Designing a minibinder against a NADAR family protein

How can a small helical protein grip a surface that mixes oily side chains, charges and loop backbone? That is the problem posed by this site on a NADAR family protein from Flavobacteriaceae, where a binder must cover nonpolar groups without stranding polar ones away from water. All structures here are models, and the effects on binding are estimates that no experiment has checked.

Target sequence: MKYSNEKIIERLEAGENLKFLLFWGHQKSEQISKSCLSQWYESKFEVNGIKYHTAEHYMMAEKALLFEDKQIYEQIINSAKPGKVKELGRKVRNFNQRIWEENRFEIVVRGNFHKFNQNKELSRFLKNTNDRVLVEASPVDSIWGIGLAQNDENAKIPYFWNGLNLLGYALMETRDRLNNTKH

Starting binder, 67 residues: QRPATQADRRAMFAFLQRAFPRLSQDELYRLVRRFSDEGLSDDDVRAFRGEGDDEDVRRRVAALIAQ

The two are predicted to dock like this:
């Protein structure tokens, strides 16, 4: 992977001055804010004729397709809310943990690429994060987030993170891809 | 002496932060790097983890800070 906790730590150890953007929560406001980085942020986009309400919908739909669960897939794409979609994703049949772990990162990158590429104001927000390290400061998610709240004194000390921050890194990959498609 | 693992460097960072609370994060990272490059003994690792005497490590760190 291009980004990881280990690679971020190595850059800090080499003396680089890294800037962090901590985000968690999906509430909309009048102005676009870092809440738009959430998998649960309402931001409609379309891929191959299928409309998705959130990046969470895309991730869970692709999970269902990966394991050939057409019944759960249909329930996901017909659901309105990301909470229900997350529950359905837990029920995907024929689930294989290793296969999911090998595919989940790229799935989330693709979903976020479509989300941000198809919504100009969101694309602008993400590009304007420049080279900041994007950090999902979720106190409860140790896979996609760091397992620490934004106000935790350790939230900017990667040595002490309790999670992989895969969403942060997926958004940084998405940012890189968006910058490469300006042509 | 042995190459520092990431777990060793994490323990060292935590130790230095507690033992030398006036150091900035940048200074802490520099010390972790220098100490790791010099190599770690088993006694060093135990001291960083709070599992042994730390007077020698504190002296060596103080000397590095003075440079």
């Amino acid at each position: 992977m291009k980004y990881s906790n280990e690679k971020i730590i190595e850059r800090l150890e080499a003396g680089e001055n890294l800037k962090f953007l901590l985000f968690w929560g999906h509430q909309k406001s009048e102005q676009i804010s870092k809440s738009c980085l959430s998998q649960w942020y309402e931001s409609k986009f379309e891929v191959n004729g299928i409309k998705y309400h959130t990046a969470e919908h895309y991730m869970m739909a692709e999970k269902a397709l990966l394991f050939e669960d057409k019944q759960i897939y249909e329930q996901i794409i017909n659901s309105a809310k990301p909470g229900k979609v997350k529950e359905l994703g837990r029920k995907v049949r024929n689930f294989n943990q290793r296969i999911w772990e090998e595919n989940r990162f790229e799935i989330v990158v693709r979903g976020n690429f479509h989300k941000f590429n198809q919504n100009k104001e969101l694309s602008r927000f993400l590009k304007n994060t420049n080279d900041r390290v994007l950090v999902e400061a979720s106190p409860v998610d140790s896979i996609w987030g760091i397992g620490l709240a934004q106000n935790d004194e350790n939230a900017k000390i990667p040595y002490f993170w309790n999670g992989l921050n895969l969403l942060g890194y997926a958004l940084m990959e998405t940012r890189d891809r968006l910058n490469n498609t300006k042509h | 002496q042995r190459p520092a693992t990431q777990a060793d460097r994490r323990a060292m960072f935590a130790f230095l932060q507690r033992a030398f609370p006036r150091l900035s994060q940048d200074e802490l990272y520099r010390l972790v790097r220098r100490f790791s490059d010099e190599g770690l003994s088993d006694d060093d690792v135990r001291a960083f983890r709070g599992e042994g005497d730390d007077e020698d490590v504190r002296r060596r760190v103080a000397a590095l800070i003075a440079q």

The binder meets the site with its first two helices. Each mutant is compared with the template, the best design so far. Target residues are labelled as such, and all others belong to the binder.

1. What do Q6V, R9Y, F13M and Q25E do together? The mutant is predicted to bind far more weakly, with no reliable pose. In the template, Q6 grazes target E6 and I9, R9 forms a salt bridge with target E13, F13 lies against target I157, Y159 and F160, and Q25 touches target I157. Losing both a charge pair and an aromatic ring may explain the drop.

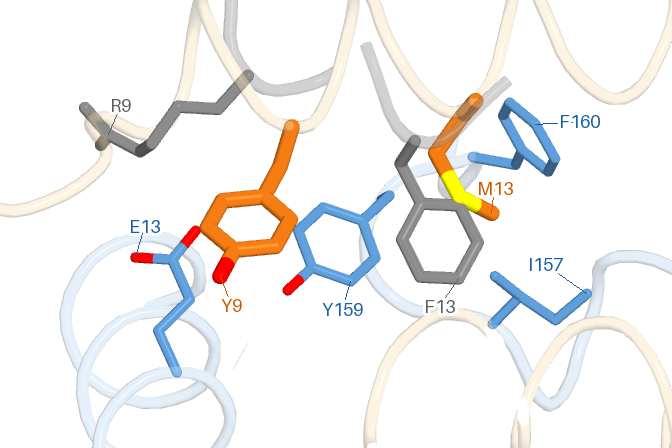
F13M and R9Y near target E13, I157, Y159 and F160, with old side chains gray, new ones orange and target residues blue. Dashes in these pictures mark polar contacts in a single prediction; only those that persist from model to model count as bonds in the text.

2. How does the binder fare with R9H, R10Y, F13S and R33Y? Predicted affinity is much lower, and its placement becomes uncertain. Besides changing R9 and F13, this removes the arginines that hydrogen-bond to the target backbone: R10 at Y159, and R33 at E13 and A14. Serine is also probably too small and polar to replace a phenyl ring.

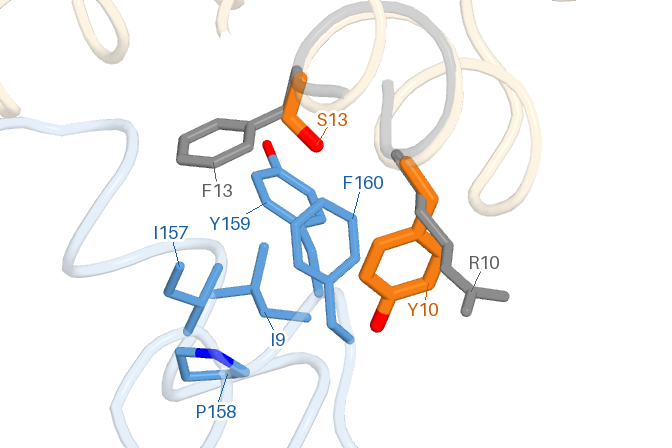
R10Y and F13S, overlaid on the template's pose, near target I157, Y159 and F160.

3. What follows from R10K, M12L, Y29F and S36A? The modelled interface improves, and this mutant becomes the template. K10 keeps arginine's packing against target Y159 and F160 but loses the hydrogen bond. F29, lacking tyrosine's hydroxyl, adds target I157 to its contacts with L12, E13 and Y159, which may suit this largely nonpolar patch. Q25 gains a hydrogen bond to the target K156 backbone, and R30 reaches target G15. Positions 12 and 36 make no lasting contact, and no single mutation can take the credit.

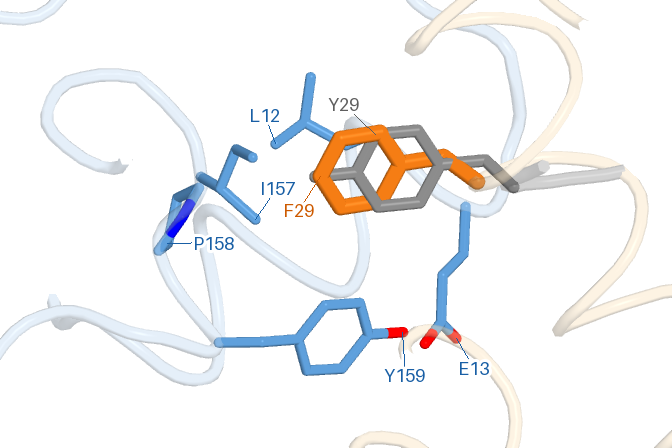
Y29F among target L12, E13, I157, P158 and Y159.

4. What about R9Q, F13I, A14G and R30Q? These are predicted to weaken binding greatly, leaving no convincing complex. Glutamine cannot supply R9's charge, isoleucine lacks F13's flat face, and glycine removes the methyl that meets target F160. R30, beside target G15, changes too, so the causes cannot be separated.

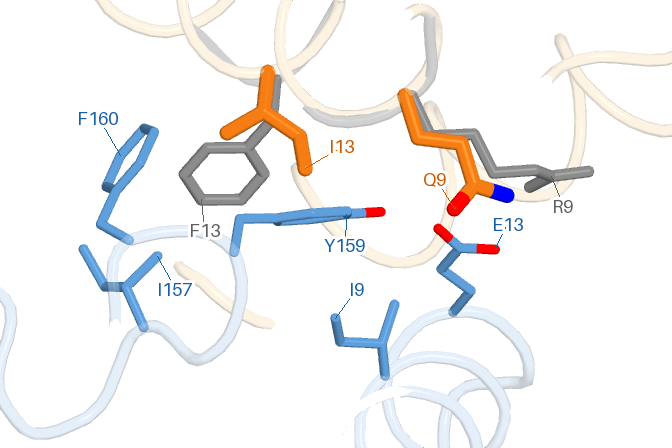
F13I and R9Q, superimposed on the template's pose, near target E13, I157, Y159 and F160.

5. What does A14I do alone? It is predicted to be deleterious. Both residues rest on target F160, so the contacts do not explain the loss. A bulkier, β-branched side chain may fit this part of the first helix less comfortably.

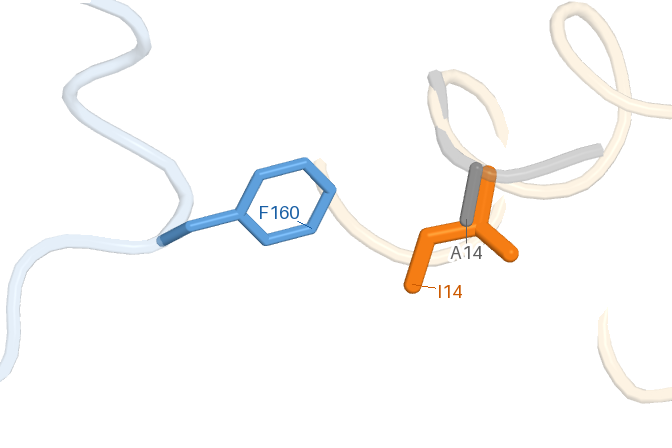
A14I beside target F160.

6. How do F13Y, F29Y and R33F affect the complex? The modelled interface deteriorates sharply, and no dependable pose remains. Both phenylalanines gain hydroxyls near target I157 and Y159, while a ring replaces the flexible arginine by target E13 and A14. The starting design accommodates Y29, so suspicion falls more on the other mutations or the combination.

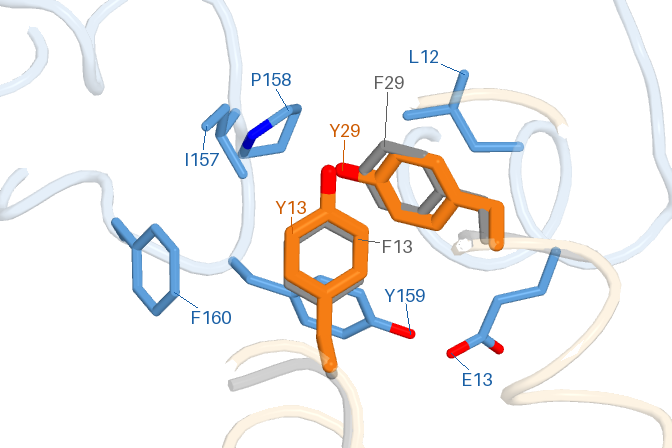
F29Y and F13Y near target L12, E13, I157, Y159 and F160.

7. What is the effect of K10L? The mutant is predicted to bind much more weakly and cannot be placed with confidence. Lysine, like the original arginine, lies along target Y159 and F160. These rings may prefer a long chain with a positive tip to a shorter, branched hydrocarbon.

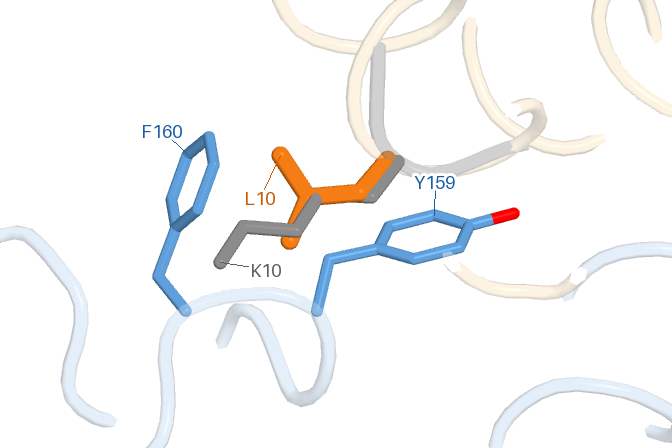
K10L beside target Y159 and F160.

8. What happens with R9W, A14I, Q25A and R30Y? Predicted affinity falls steeply, without a trustworthy pose. Tryptophan cannot form R9's salt bridge, alanine lacks Q25's hydrogen-bonding side chain, and tyrosine puts a rigid ring by target G15. A14I is already predicted to be harmful alone, and the others plausibly add to that.

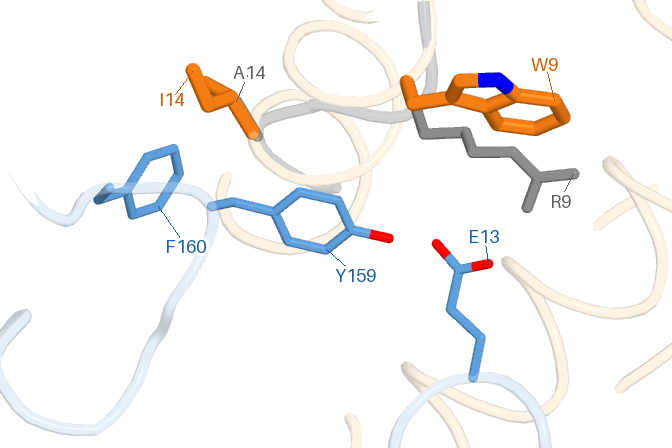
R9W and A14I, laid over the template's pose, near target E13, Y159 and F160.

9. How does Q25D compare? It is predicted to be neutral, and the template stays. Aspartate still touches target I157 but loses the hydrogen bond to the target K156 backbone, suggesting that this bond contributes little.

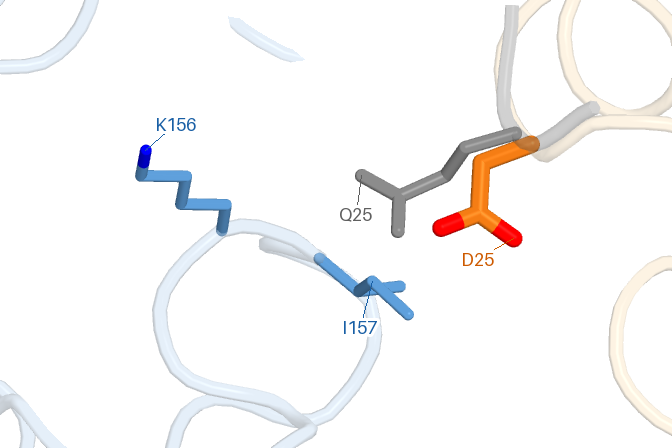
Q25D near target K156 and I157.

10. What does R33T change? The mutant is predicted to bind more weakly. Arginine covers target E13 and A14, whereas threonine hydrogen-bonds to the target E13 backbone. Q6 gains contact with target I9, and R30 leaves target G15. The new bond apparently does not make up for the lost reach and positive charge.

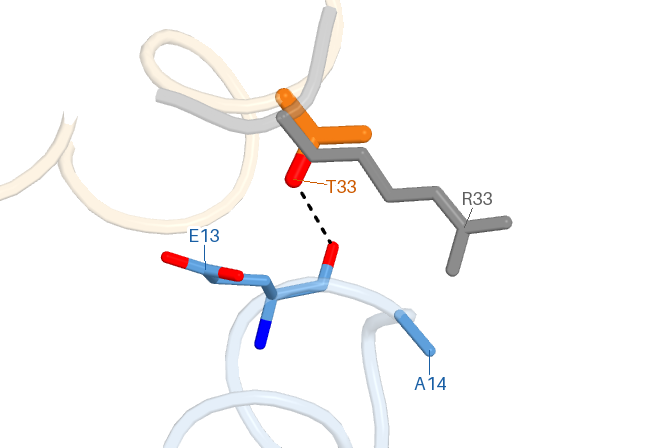
R33T near target E13 and A14.

11. What comes of R9Q, F13L and D26P? The set is predicted to be strongly deleterious, with no well-defined pose. The salt bridge is removed, and leucine keeps F13's hydrophobicity but not its ring. D26 only brushes target N17, but proline could disturb the second helix.

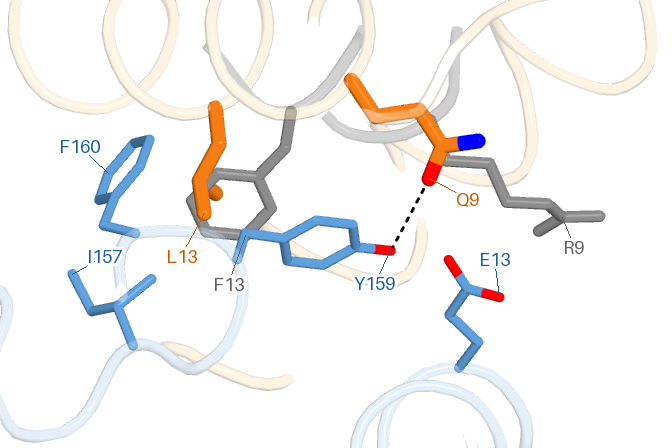
F13L and R9Q near target E13, I157, Y159 and F160.

12. What does R30V do? It is predicted to strengthen binding, and the mutant becomes the template. Arginine rests against target G15, while valine only skims target L12, E13 and G15. Such light contacts do not explain the gain, though a compact side chain may be easier to accommodate here.

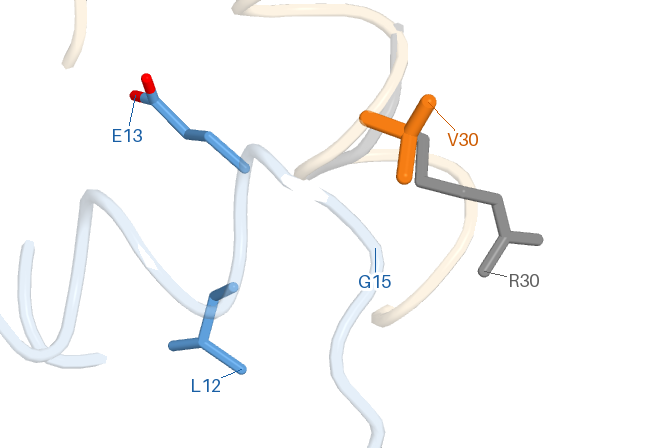
R30V near target L12, E13 and G15.

13. How do K10F, F13V and V32W turn out? Predicted affinity is far lower, and the model settles on no clear pose. K10 loses its charge, F13 shrinks, and a large ring replaces V32, which just reaches target E13 and Y159. New aromatics nearby apparently do not substitute for the original arrangement.

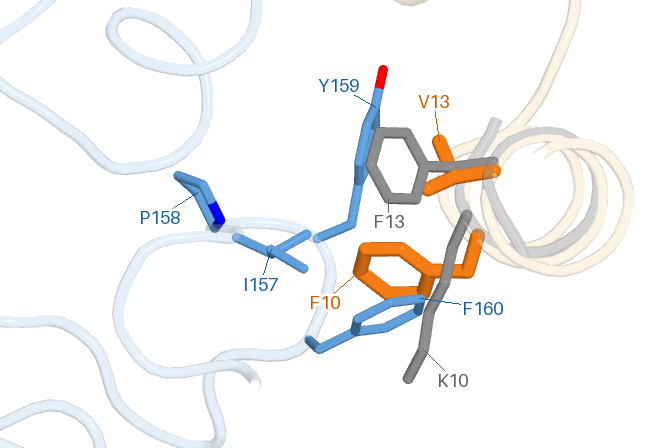
F13V and K10F, overlaid on the template's pose, near target I157, P158, Y159 and F160.

14. What is the result of F29I? It is predicted to weaken binding severely. In this template, F29 spans target L12, I157, P158 and Y159, but isoleucine reaches only target L12 and E13. K10 also loses target Y159 and Q25 loses target I157, although V32 now packs against target Y159. The ring's breadth seems to matter, beyond its hydrophobicity.

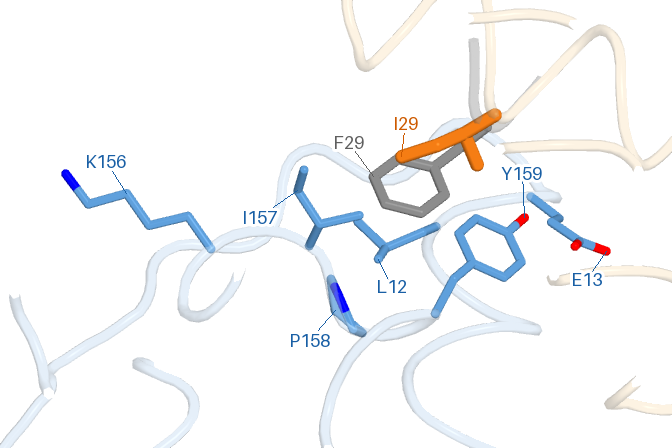
F29I among target L12, E13, I157, P158 and Y159.

15. What do Q1N, Q6M and D26Q bring? The mutant is predicted to bind more tightly and becomes the template. Where Q6 grazes target E6 and I9, methionine's flexible, nonpolar chain settles against target I9 and Y159. Q26 trades aspartate's faint contact with target N17 for a hydrogen bond to the target G15 backbone. Position 1 has no persistent contact. Either new interaction could help, but neither is tested alone.

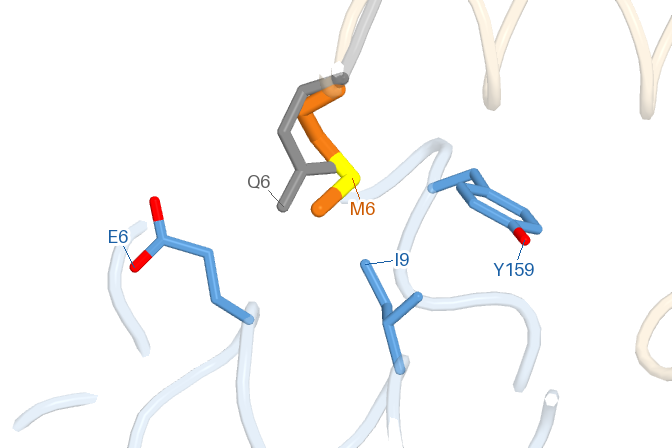
Q6M near target E6, I9 and Y159.

16. How does the interface respond to K10H, F13M, F29N and V32H? It deteriorates badly in the model, leaving the binder's position unresolved. Both phenyl rings that meet target I157 and Y159 are removed, K10 is shortened, and V32 turns polar. The loss fits the single mutants at positions 10 and 29.

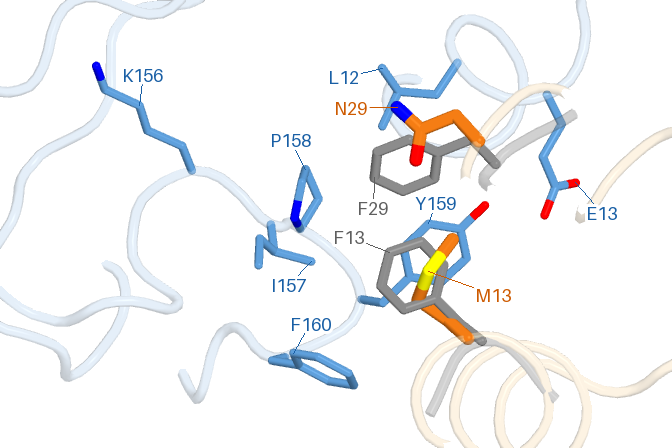
F29N and F13M near target L12, I157, P158, Y159 and F160.

17. What about A14G, L16M and S24T? Predicted affinity is lower. Glycine retains only a trace of alanine's contact with target F160, and it generally destabilizes helices. Positions 16 and 24 have no sustained target contact before or after, making A14G the likeliest cause, though not an isolated one.

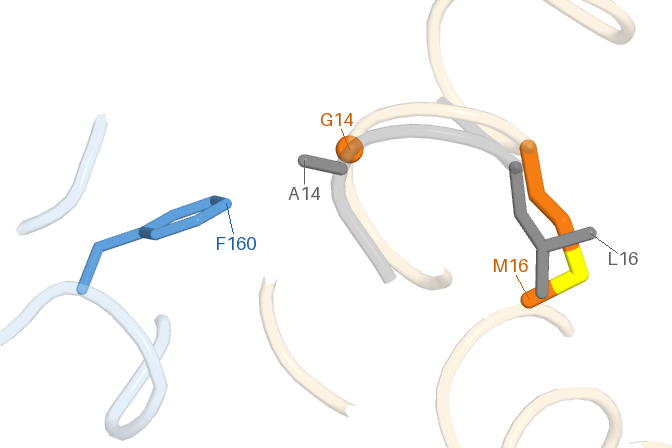
A14G and L16M, with target F160.

The best design is mutant 15, which carries Q1N, Q6M, R10K, M12L, D26Q, Y29F, R30V and S36A. It has a confidently modelled interface and is predicted to bind far more tightly than the start.

Final sequence: NRPATMADRKALFAFLQRAFPRLSQQELFVLVRRFADEGLSDDDVRAFRGEGDDEDVRRRVAALIAQ

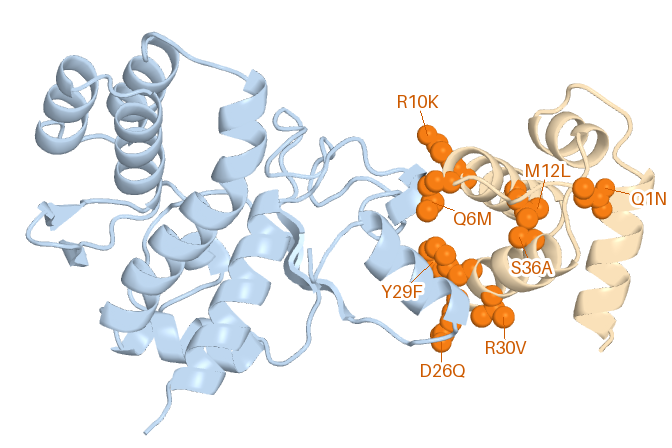
The final complex, with the target pale blue, the binder pale orange and side chains that differ from the start as orange spheres.

What does this target want? The predictions favor aromatic rings at binder positions 13 and 29, both phenylalanine here, covering target L12 and I157 through F160. Around them, they favor long, positive side chains: R9 paired with target E13, K10 along target Y159 and F160, and R33 beside target E13. The case for F13 and R9 is less direct, since they are only ever mutated alongside other residues.

At the edges, the models prefer alanine at 14 against target F160 and valine over arginine at 30. M6 against target I9 and Y159 and Q26 bonded to the target G15 backbone are supported as part of a set, while position 25 accepts glutamine or aspartate. The predictions argue against replacing the central rings with non-aromatic side chains, exchanging the positive residues for neutral ones, and adding bulk at 14.